The target was a DUF1259 domain-containing protein.

Target sequence: MPKKASLCKQFSRIIRGQSGFAGGKCVATINRNQIKATILGKRFRVTSSFSFESLNQKTGKALCLGRAAFLQKEVNPFISAIRKQGIRVSSIRNEWLFDRPRLIYVNMEAVDKPLAFARKVRRALDAIPS

Starting antibody Fv, with its heavy chain (HC) and light chain (LC) each numbered sequentially: VH: QVQLQESGPGLVKPSETLSLTCTVSGFSVEDYSLHWVRQAPGKGLEWLGVIDGPDSTEYNTPFTSRLTISVDTSKNQFSLKLSSVTAADTAVYYCAREDDLALDHWGQGTLVTVSS VL: EIVLTQSPDFQSVTPKEKVTITCRASQSVFKLLHWYQQKPDQSPKLLIKHASTLASGIPSRFSGSGSGTDFTLTINSLEAEDAATYYCQQDFINPLTFGQGTKLEIK

Predicted starting complex, target first:
């Protein structure tokens, strides 16, 4: 260990995101460079993030959160899969007024073992049609 | 080079505990989700459980009362204990590594026979 | 739990022919279905992950397709070394489950 830094590396590997760990919080960030998006005519990097914090050493559970960006057609498949994994969806929304293409953001939350949460998220992300 | 190797007794008496160890090389046990899978002679594959860290396990439903999977990071090993065995537990036991949700590397397997 | 049913259970096949093996899931597993090859007295070997992605080192004569509940493994131009038992496996919901297997033998 330290179990938290190694745990964050594995969390991010499962999610296939870039890891960042600071202040007891792990963030895995996914860049969707294949989506050529703009906001107000300017290039915009489409990112999604998943995190854990407040790890309880006795139970191995943490507060796990996600904020993820999707194309309209991806939203319902993702929601169906994430709910079957037992993860709560807290919001589904437009984020930007003048995005092109239209991006829909989904927030999610759970108290779970970080690697279990990461696996559930990866399963749901991989449920999206390509 | 990624390798996994099962080891342990090949013969176990009924009602006793089956104990196996998987030794890995080419990666650290703390960086991957690790699985046990078994195959009864002439039969298909049966998932037993997974370990993601010392206290992060999940077991297949029929085994929740008898199965313990544990990890020893200092030895780069993980282990299986299955208590109260019967002849139905005779099988080849495999350890396997999960990467990208698939079991991408498997040990060679070890046959465990439950017989008096 | 998700039951995977493979078809056929057994097939005797001629080299160079196209072979198709199917796997049907009792409920949608989206694309979270993997294929393994097991030769006699050997451990399983990952062939296809996520329905259609070839695993490292696997010959291009193997391919996979499908999503949801219906999946297909195809071997184009069968080689003698492909005689084995093939298993599908879902990784969408625990417990992980395998199909019953499809055994291919060479005529």
């Amino acid at each position: 260990m330290p179990k938290k830094a190694s745990l964050c590396k594995q969390f991010s590997r499962i999610i296939r995101g870039q890891s960042g760990f600071a202040g007891g919080k792990c963030v895995a960030t996914i860049n969707r460079n294949q989506i050529k998006a703009t906001i107000l005519g300017k290039r915009f990097r489409v990112t999604s993030s998943f995190s854990f914090e407040s790890l309880n050493q006795k139970t191995g559970k943490a507060l796990c959160l996600g904020r993820a960006a999707f194309l309209q057609k991806e939203v319902n498949p993702f929601i169906s899969a994430i709910r079957k994994q037992g993860i709560r969806v807290s919001s589904i929304r437009n984020e930007w007024l003048f995005d092109r293409p239209r991006l829909i953001y989904v927030n999610m939350e759970a108290v779970d073992k970080p690697l279990a949460f990461a696996r559930k998220v990866r399963r749901a992300l991989d449920a999206i049609p390509s | 080079q990624v390798q996994l190797q099962e080891s342990g007794p090949g013969l176990v008496k009924p009602s006793e505990t089956l104990s196996l160890t998987c030794t890995v090389s080419g990666f650290s046990v703390e960086d991957y989700s690790l699985h046990w899978v078994r195959q009864a002679p002439g039969k298909g594959l049966e998932w037993l459980g997974v370990i993601d860290g010392p206290d992060s396990t999940e077991y297949n439903t029929p085994f929740t009362s008898r199965l313990t999977i544990s990890v020893d990071t200092s030895k780069n090993q993980f282990s299986l204990k299955l208590s109260s065995v019967t002849a139905a537990d005779t099988a080849v036991y495999y350890c396997a590594r999960e990467d990208d949700l698939a079991l991408d590397h498997w040990g060679q397997g070890t046959l465990v026979t439950v017989s008096s | 739990e998700i039951v995977l049913t493979q078809s056929p259970d057994f097939q005797s096949v001629t080299p160079k022919e196209k072979v198709t093996i199917t796997c049907r899931a009792s409920q949608s597993v989206f694309k979270l279905l993997h294929w393994y090859q097991q030769k006699p007295d050997q451990s399983p070997k990952l062939l296809i992950k996520h329905a259609s992605t070839l695993a490292s080192g696997i010959p291009s004569r193997f391919s996979g397709s499908g999503s949801g509940t219906d999946f297909t493994l195809t071997i184009n131009s069968l080689e003698a070394e492909d005689a084995a038992t093939y298993y599908c496996q879902q990784d969408f919901i625990n417990p992980l489950t395998f199909g019953q297997g499809t055994k291919l033998e060479i005529k």

Every structure and binding outcome here came from prediction, not measurement.

## Candidate 1: HC Asp31, HC Glu98 and LC Phe92

The first candidate changed HC aspartate 31 to tryptophan, HC glutamate 98 to tryptophan and LC phenylalanine 92 to histidine. HC Asp31 had only grazed the target, HC Glu98 had formed a salt bridge with target Arg119, and LC Phe92 had rested against target Ala81 and Lys84.

It ranked far lower than the start, which remained the working design. No reliable pose emerged. Added bulk, lost charge or poorer packing could each have been responsible.

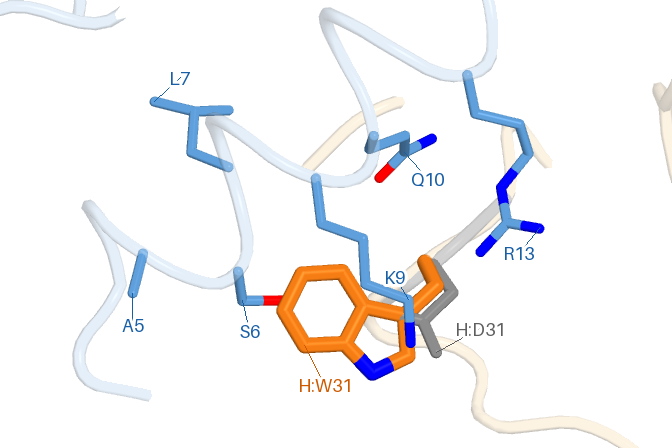
HC aspartate 31 (gray) to tryptophan (orange), overlaid on the earlier pose, with target residues including Ser6, Gln10 and Arg13 in blue. Each close-up shows one of several predicted models, with close polar atoms joined by dashes; a bond that most other predictions lack is treated as absent in the text.

## Candidate 2: LC Lys31

In CDR-L1, the change was LC lysine 31 to arginine. The lysine had made only glancing contact with target Asp126.

The predicted effect was positive, and the arginine was carried forward. It hydrogen-bonded to the backbone of target Asp126, probably because its guanidinium group offered more reach and more donors than the lysine amine.

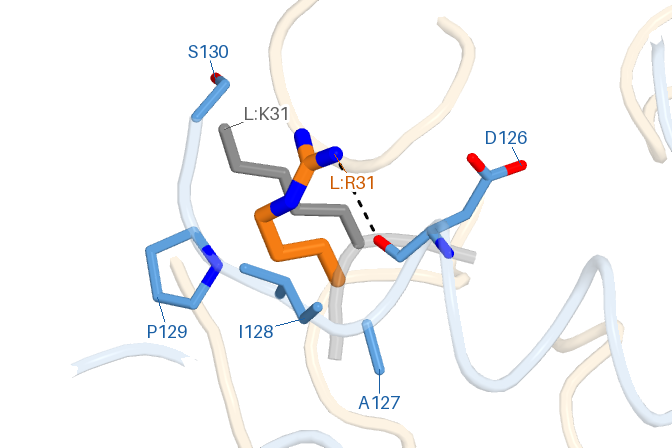
LC lysine 31 to arginine, beside target Asp126 through Ser130.

## Candidate 3: HC Gly53, LC Ile93 and LC Asn94

This candidate combined HC glycine 53 to alanine, LC isoleucine 93 to leucine and LC asparagine 94 to aspartate. On the target, the glycine had brushed Leu115, the isoleucine had lain against Lys84, and the asparagine had hydrogen-bonded to Arg123.

Together they were predicted to strengthen binding greatly, and all three entered the working design. LC Asp94 formed a salt bridge with target Arg123, the HC Ala53 backbone hydrogen-bonded to target Gln10, and LC Leu93 made only light contact. New salt bridges also joined HC Asp52 to target Arg13 and HC Glu58 to target Lys113. Better charge pairing with this basic surface was a plausible cause, though no single change could be credited.

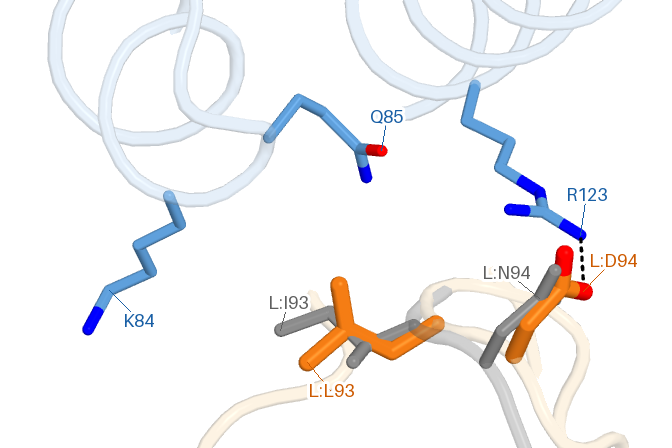
LC isoleucine 93 to leucine and asparagine 94 to aspartate, with target Lys84, Gln85 and Arg123.

## Candidate 4: LC Leu32

Next came LC leucine 32 to lysine. The leucine had been nestled against target Arg123 and Asp126.

This was predicted to be strongly deleterious and was dropped. The lysine kept both contacts and even added a salt bridge to target Asp126, but the HC lost interactions with target Gln10, Arg13 and Leu115. A positive charge beside target Arg123 may have shifted the whole Fv, costing more than the new bridge returned.

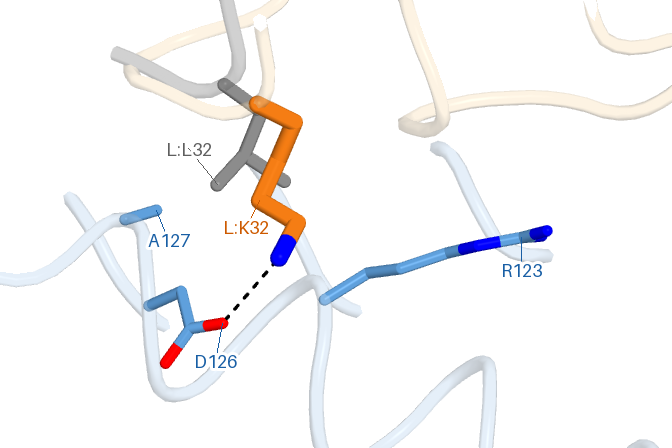
LC leucine 32 to lysine, with target Arg123, Asp126 and Ala127.

## Candidate 5: LC Leu32 again

The same contact with target Arg123 and Asp126 was altered by changing LC leucine 32 to phenylalanine.

The candidate ranked far lower, so leucine stayed. The complex could not be modelled with confidence. Taken with the lysine result, this suggested that the site needed a compact nonpolar side chain, and that hydrophobicity alone was insufficient.

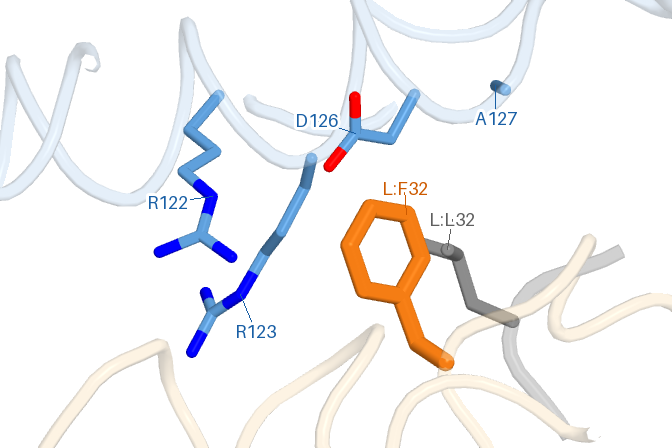
LC leucine 32 to phenylalanine, near target Arg122, Arg123, Asp126 and Ala127.

## Candidate 6: HC Leu101

In CDR-H3, the change was HC leucine 101 to glutamine. The leucine had packed against target Arg122, Arg123 and Asp126.

Binding was predicted to weaken sharply, and the change was discarded. No dependable pose was available to inspect. Charged side chains have nonpolar stems, and leucine probably covered these better than a polar amide could.

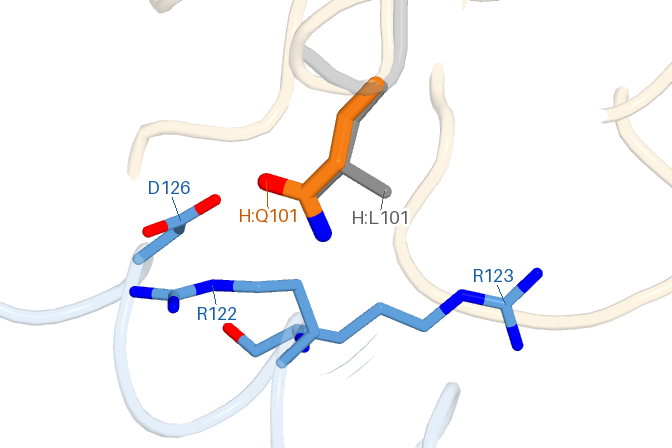
HC leucine 101 to glutamine, overlaid on the earlier pose beside target Arg122, Arg123 and Asp126.

## Candidate 7: LC Asp91

This candidate changed LC aspartate 91 to serine. In the working design, the aspartate had a backbone hydrogen bond to target Arg123, but no longer the salt bridge it had made at the start.

The change was predicted to be beneficial and was kept. Serine preserved the backbone bond while the HC contacts rearranged. HC Glu58 replaced HC Glu98 as a partner of target Arg119, HC Glu30 and Asp52 gained contacts with target Arg13 and Ile14 respectively, and HC Leu101 left target Arg122. Removing a carboxylate that lacked a target partner may have lowered the cost of shedding water.

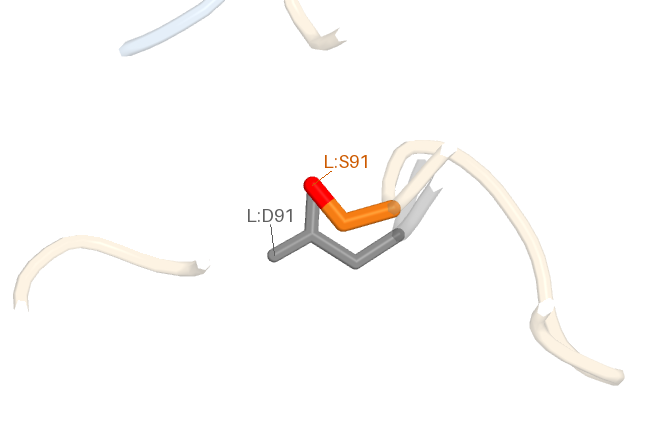
LC aspartate 91 to serine, with no target residue near enough to be drawn.

## Candidate 8: LC Phe92

A hydroxyl was added by changing LC phenylalanine 92 to tyrosine. The ring had lain across target Ala81, Lys84 and Gln85, with a backbone hydrogen bond to the last of these.

The predicted effect was strongly negative, and phenylalanine was retained. The pose was uncertain, but one reading was that the ring sat too snugly against the target helix to accept a polar extension.

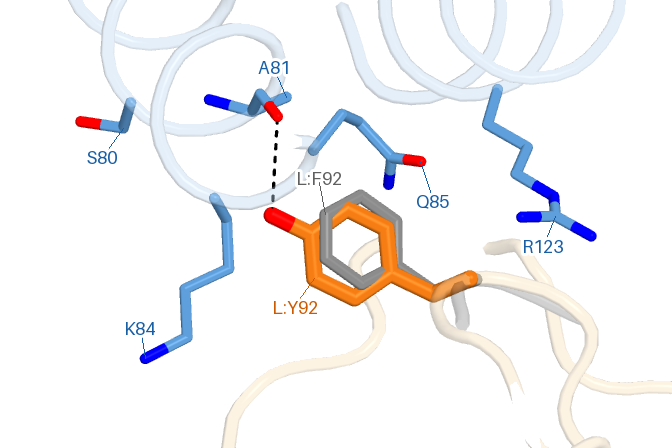
LC phenylalanine 92 to tyrosine, with target Ala81, Lys84, Gln85 and Arg123.

## Candidate 9: HC Glu30

In CDR-H1, the change was HC glutamate 30 to threonine. The glutamate had hydrogen-bonded through its backbone to target Gln10 and Arg13.

It was predicted to be neutral, and the working design stood. Threonine only skimmed those two residues, which suggested that the bonds contributed little.

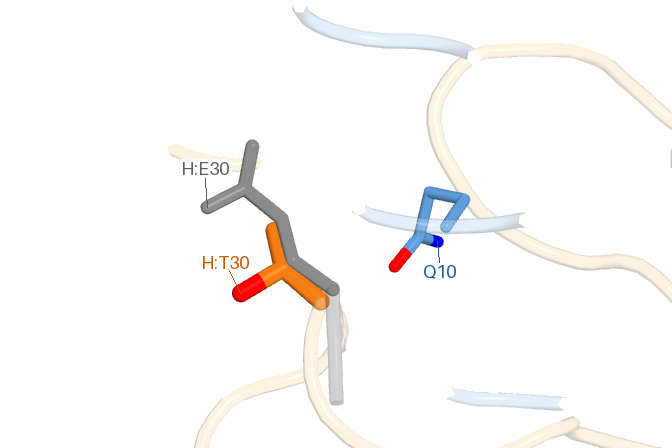
HC glutamate 30 to threonine, beside target Gln10.

## Candidate 10: HC Glu58, HC Leu101 and LC Asp94

Three changes came together: HC glutamate 58 to aspartate, HC leucine 101 to serine and LC aspartate 94 to threonine. On the target, the glutamate had paired with Lys113 and Arg119, the leucine had covered Arg123 and Asp126, and LC Asp94 had paired with Arg123.

The candidate ranked lower and was set aside. HC Asp58 made no lasting target contact, while HC Ser101 and LC Thr94 made only marginal ones. LC Leu32, His50 and Ser91 each lost a contact too. Reduced reach, packing and charge were all plausible causes, and they could not be separated.

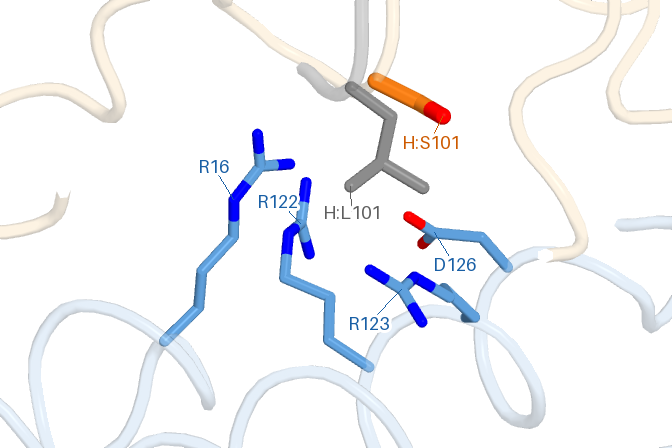
HC leucine 101 to serine, with target Arg16, Arg122, Arg123 and Asp126.

## Candidate 11: HC Asp52

In CDR-H2, the change was HC aspartate 52 to methionine. The aspartate had formed salt bridges with target Arg13 and Arg119 and touched target Ile14.

The candidate ranked about level with the working design and was not adopted. Methionine packed against target Ile14, Leu115 and Arg119. Among other shifts, HC Ser33 picked up target Arg13, and LC Asp94 took over target Arg119 from HC Glu58. Nonpolar packing and new partners apparently offset the lost bridges.

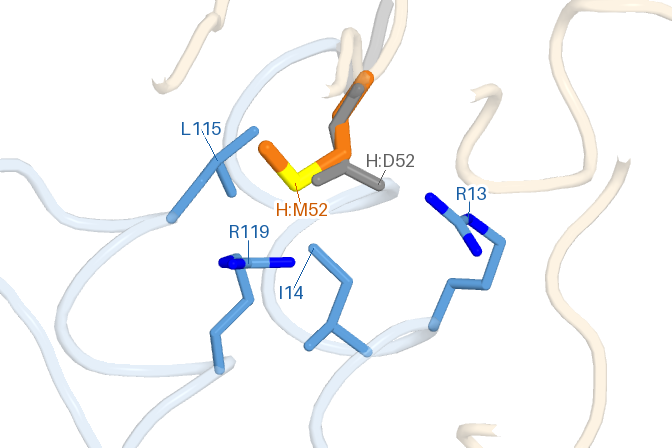
HC aspartate 52 to methionine, among target Arg13, Ile14, Leu115 and Arg119.

## Candidate 12: HC Glu30 again

This candidate changed HC glutamate 30 to leucine, at the position whose backbone bonded to target Gln10 and Arg13.

Predicted binding was essentially unchanged, and glutamate stayed. Leucine kept both backbone bonds. As with threonine, the identity of the side chain seemed to matter little here.

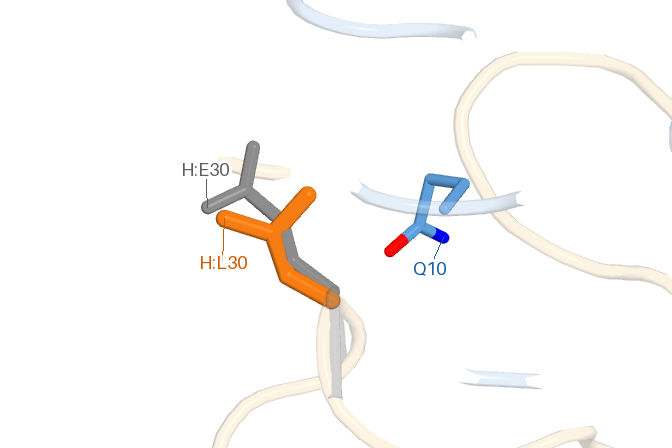
HC glutamate 30 to leucine, beside target Gln10.

## Candidate 13: HC Ala53, LC Arg31 and LC Phe92

Two reversions, HC alanine 53 to glycine and LC arginine 31 to lysine, accompanied LC phenylalanine 92 to leucine. On the target, the alanine backbone had bonded to Gln10, the arginine had engaged Asp126, Ala127 and Pro129, and the phenylalanine had covered Ala81, Lys84 and Gln85.

The set was predicted to weaken binding greatly and was rejected. HC Gly53 lost the hydrogen bond, LC Lys31 bonded to target Ser130 instead, and LC Leu92 kept its backbone bond without the ring's packing. HC salt bridges to target Arg13, Lys113 and Arg119 were also lost, and a few new contacts evidently did not compensate. Earlier single changes made both LC positions suspects, without settling the blame.

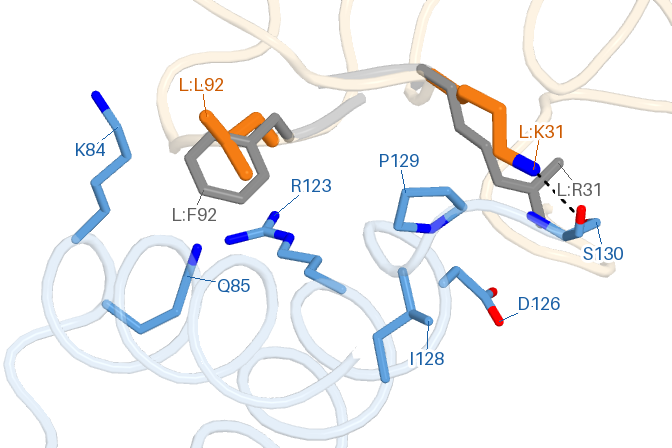
LC arginine 31 to lysine and phenylalanine 92 to leucine, with target Lys84, Gln85, Asp126, Pro129 and Ser130.

## Candidate 14: HC Asp31

An acidic side chain was lengthened by changing HC aspartate 31 to glutamate. The aspartate had made a backbone hydrogen bond to target Arg13.

The predicted effect was neutral, leaving the working design as it was. Glutamate made the same bond, presumably because a backbone contact was indifferent to one extra methylene.

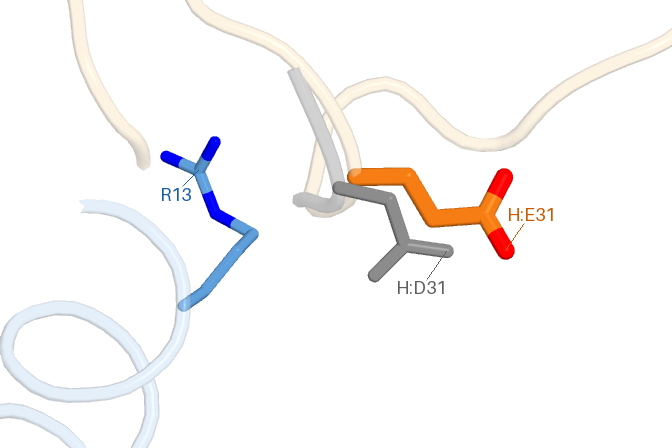
HC aspartate 31 to glutamate, beside target Arg13.

## Candidate 15: HC Asp100

Here the change was HC aspartate 100 to isoleucine. The aspartate had formed a salt bridge with target Arg16 while sitting near the like charge of target Asp126.

Isoleucine was predicted to be deleterious and was not kept. It scarcely reached either residue. The salt bridge had probably been worth more than any relief from repulsion.

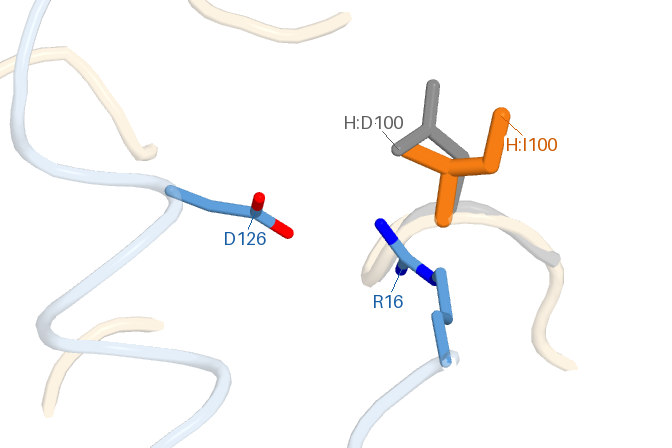
HC aspartate 100 to isoleucine, with target Arg16 and Asp126.

## Candidate 16: HC Asp52, LC Phe30 and LC Leu93

This candidate joined HC aspartate 52 to serine with LC phenylalanine 30 to isoleucine and LC leucine 93 to glycine. The aspartate had bridged target Arg13 and Arg119, and the phenylalanine had lain against target Ser80, Ala81, Lys84 and Ala127. The leucine had made only slight contact.

It ranked far lower, and none of its changes was kept. Without a trustworthy pose, contacts could not explain the result. Lost charge pairing, lost aromatic packing and a more flexible CDR-L3 were all possible.

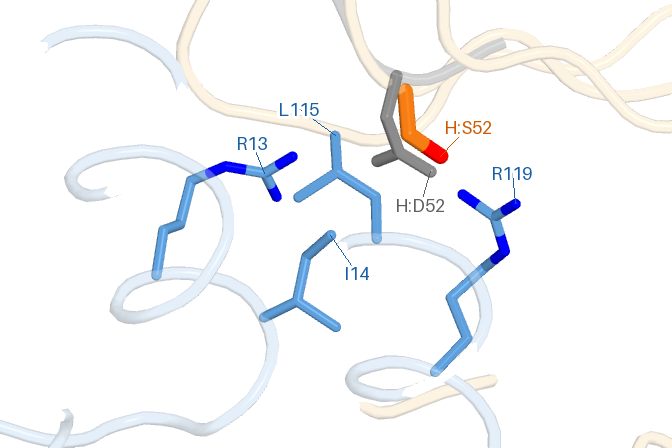
HC aspartate 52 to serine, overlaid on the earlier pose with target Arg13, Ile14, Leu115 and Arg119.

## The final design

Candidate 7 was the best overall and ranked far higher than the start, with a confidently predicted interface. It carried HC Ala53 and LC Arg31, Ser91, Leu93 and Asp94.

Final sequence: VH: QVQLQESGPGLVKPSETLSLTCTVSGFSVEDYSLHWVRQAPGKGLEWLGVIDAPDSTEYNTPFTSRLTISVDTSKNQFSLKLSSVTAADTAVYYCAREDDLALDHWGQGTLVTVSS VL: EIVLTQSPDFQSVTPKEKVTITCRASQSVFRLLHWYQQKPDQSPKLLIKHASTLASGIPSRFSGSGSGTDFTLTINSLEAEDAATYYCQQSFLDPLTFGQGTKLEIK

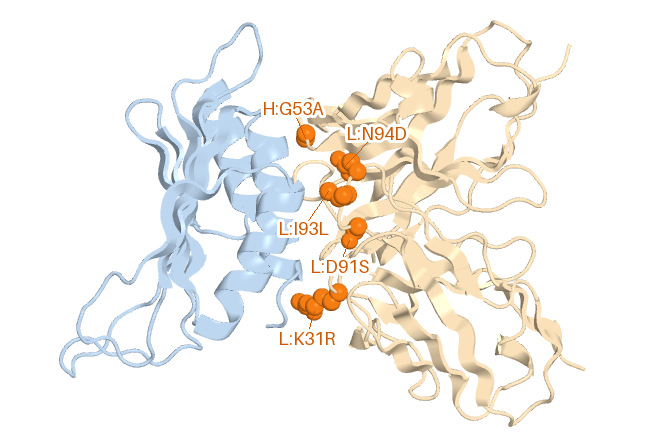
The final complex, with the target in pale blue, the binder in pale orange and the side chains that differ from the start as orange spheres.

## What the predictions favored

The predictions favored acidic side chains that reached the target's basic residues: HC Glu58 for Lys113 and Arg119, HC Asp100 for Arg16, and LC Asp94 for Arg123. Of these, only HC Asp100 was tested alone. HC Asp52 paired with target Arg13 and Arg119, although methionine did about as well there. Extra negative charge was not always helpful, since serine outranked aspartate at LC 91.

They also favored closely fitted nonpolar side chains: leucine at LC 32 and HC 101 against target Arg123 and Asp126, and phenylalanine at LC 92 against target Ala81, Lys84 and Gln85. LC Phe30 packed nearby but was never changed alone. At LC 31, arginine bonded to the backbone of target Asp126 and was preferred to lysine. HC 30 tolerated varied side chains, and HC 31 accepted either acid.

The changes to avoid, by these predictions, were lysine or phenylalanine at LC 32, a polar residue at HC 101, tyrosine at LC 92, and trading the acid at HC 100 for isoleucine.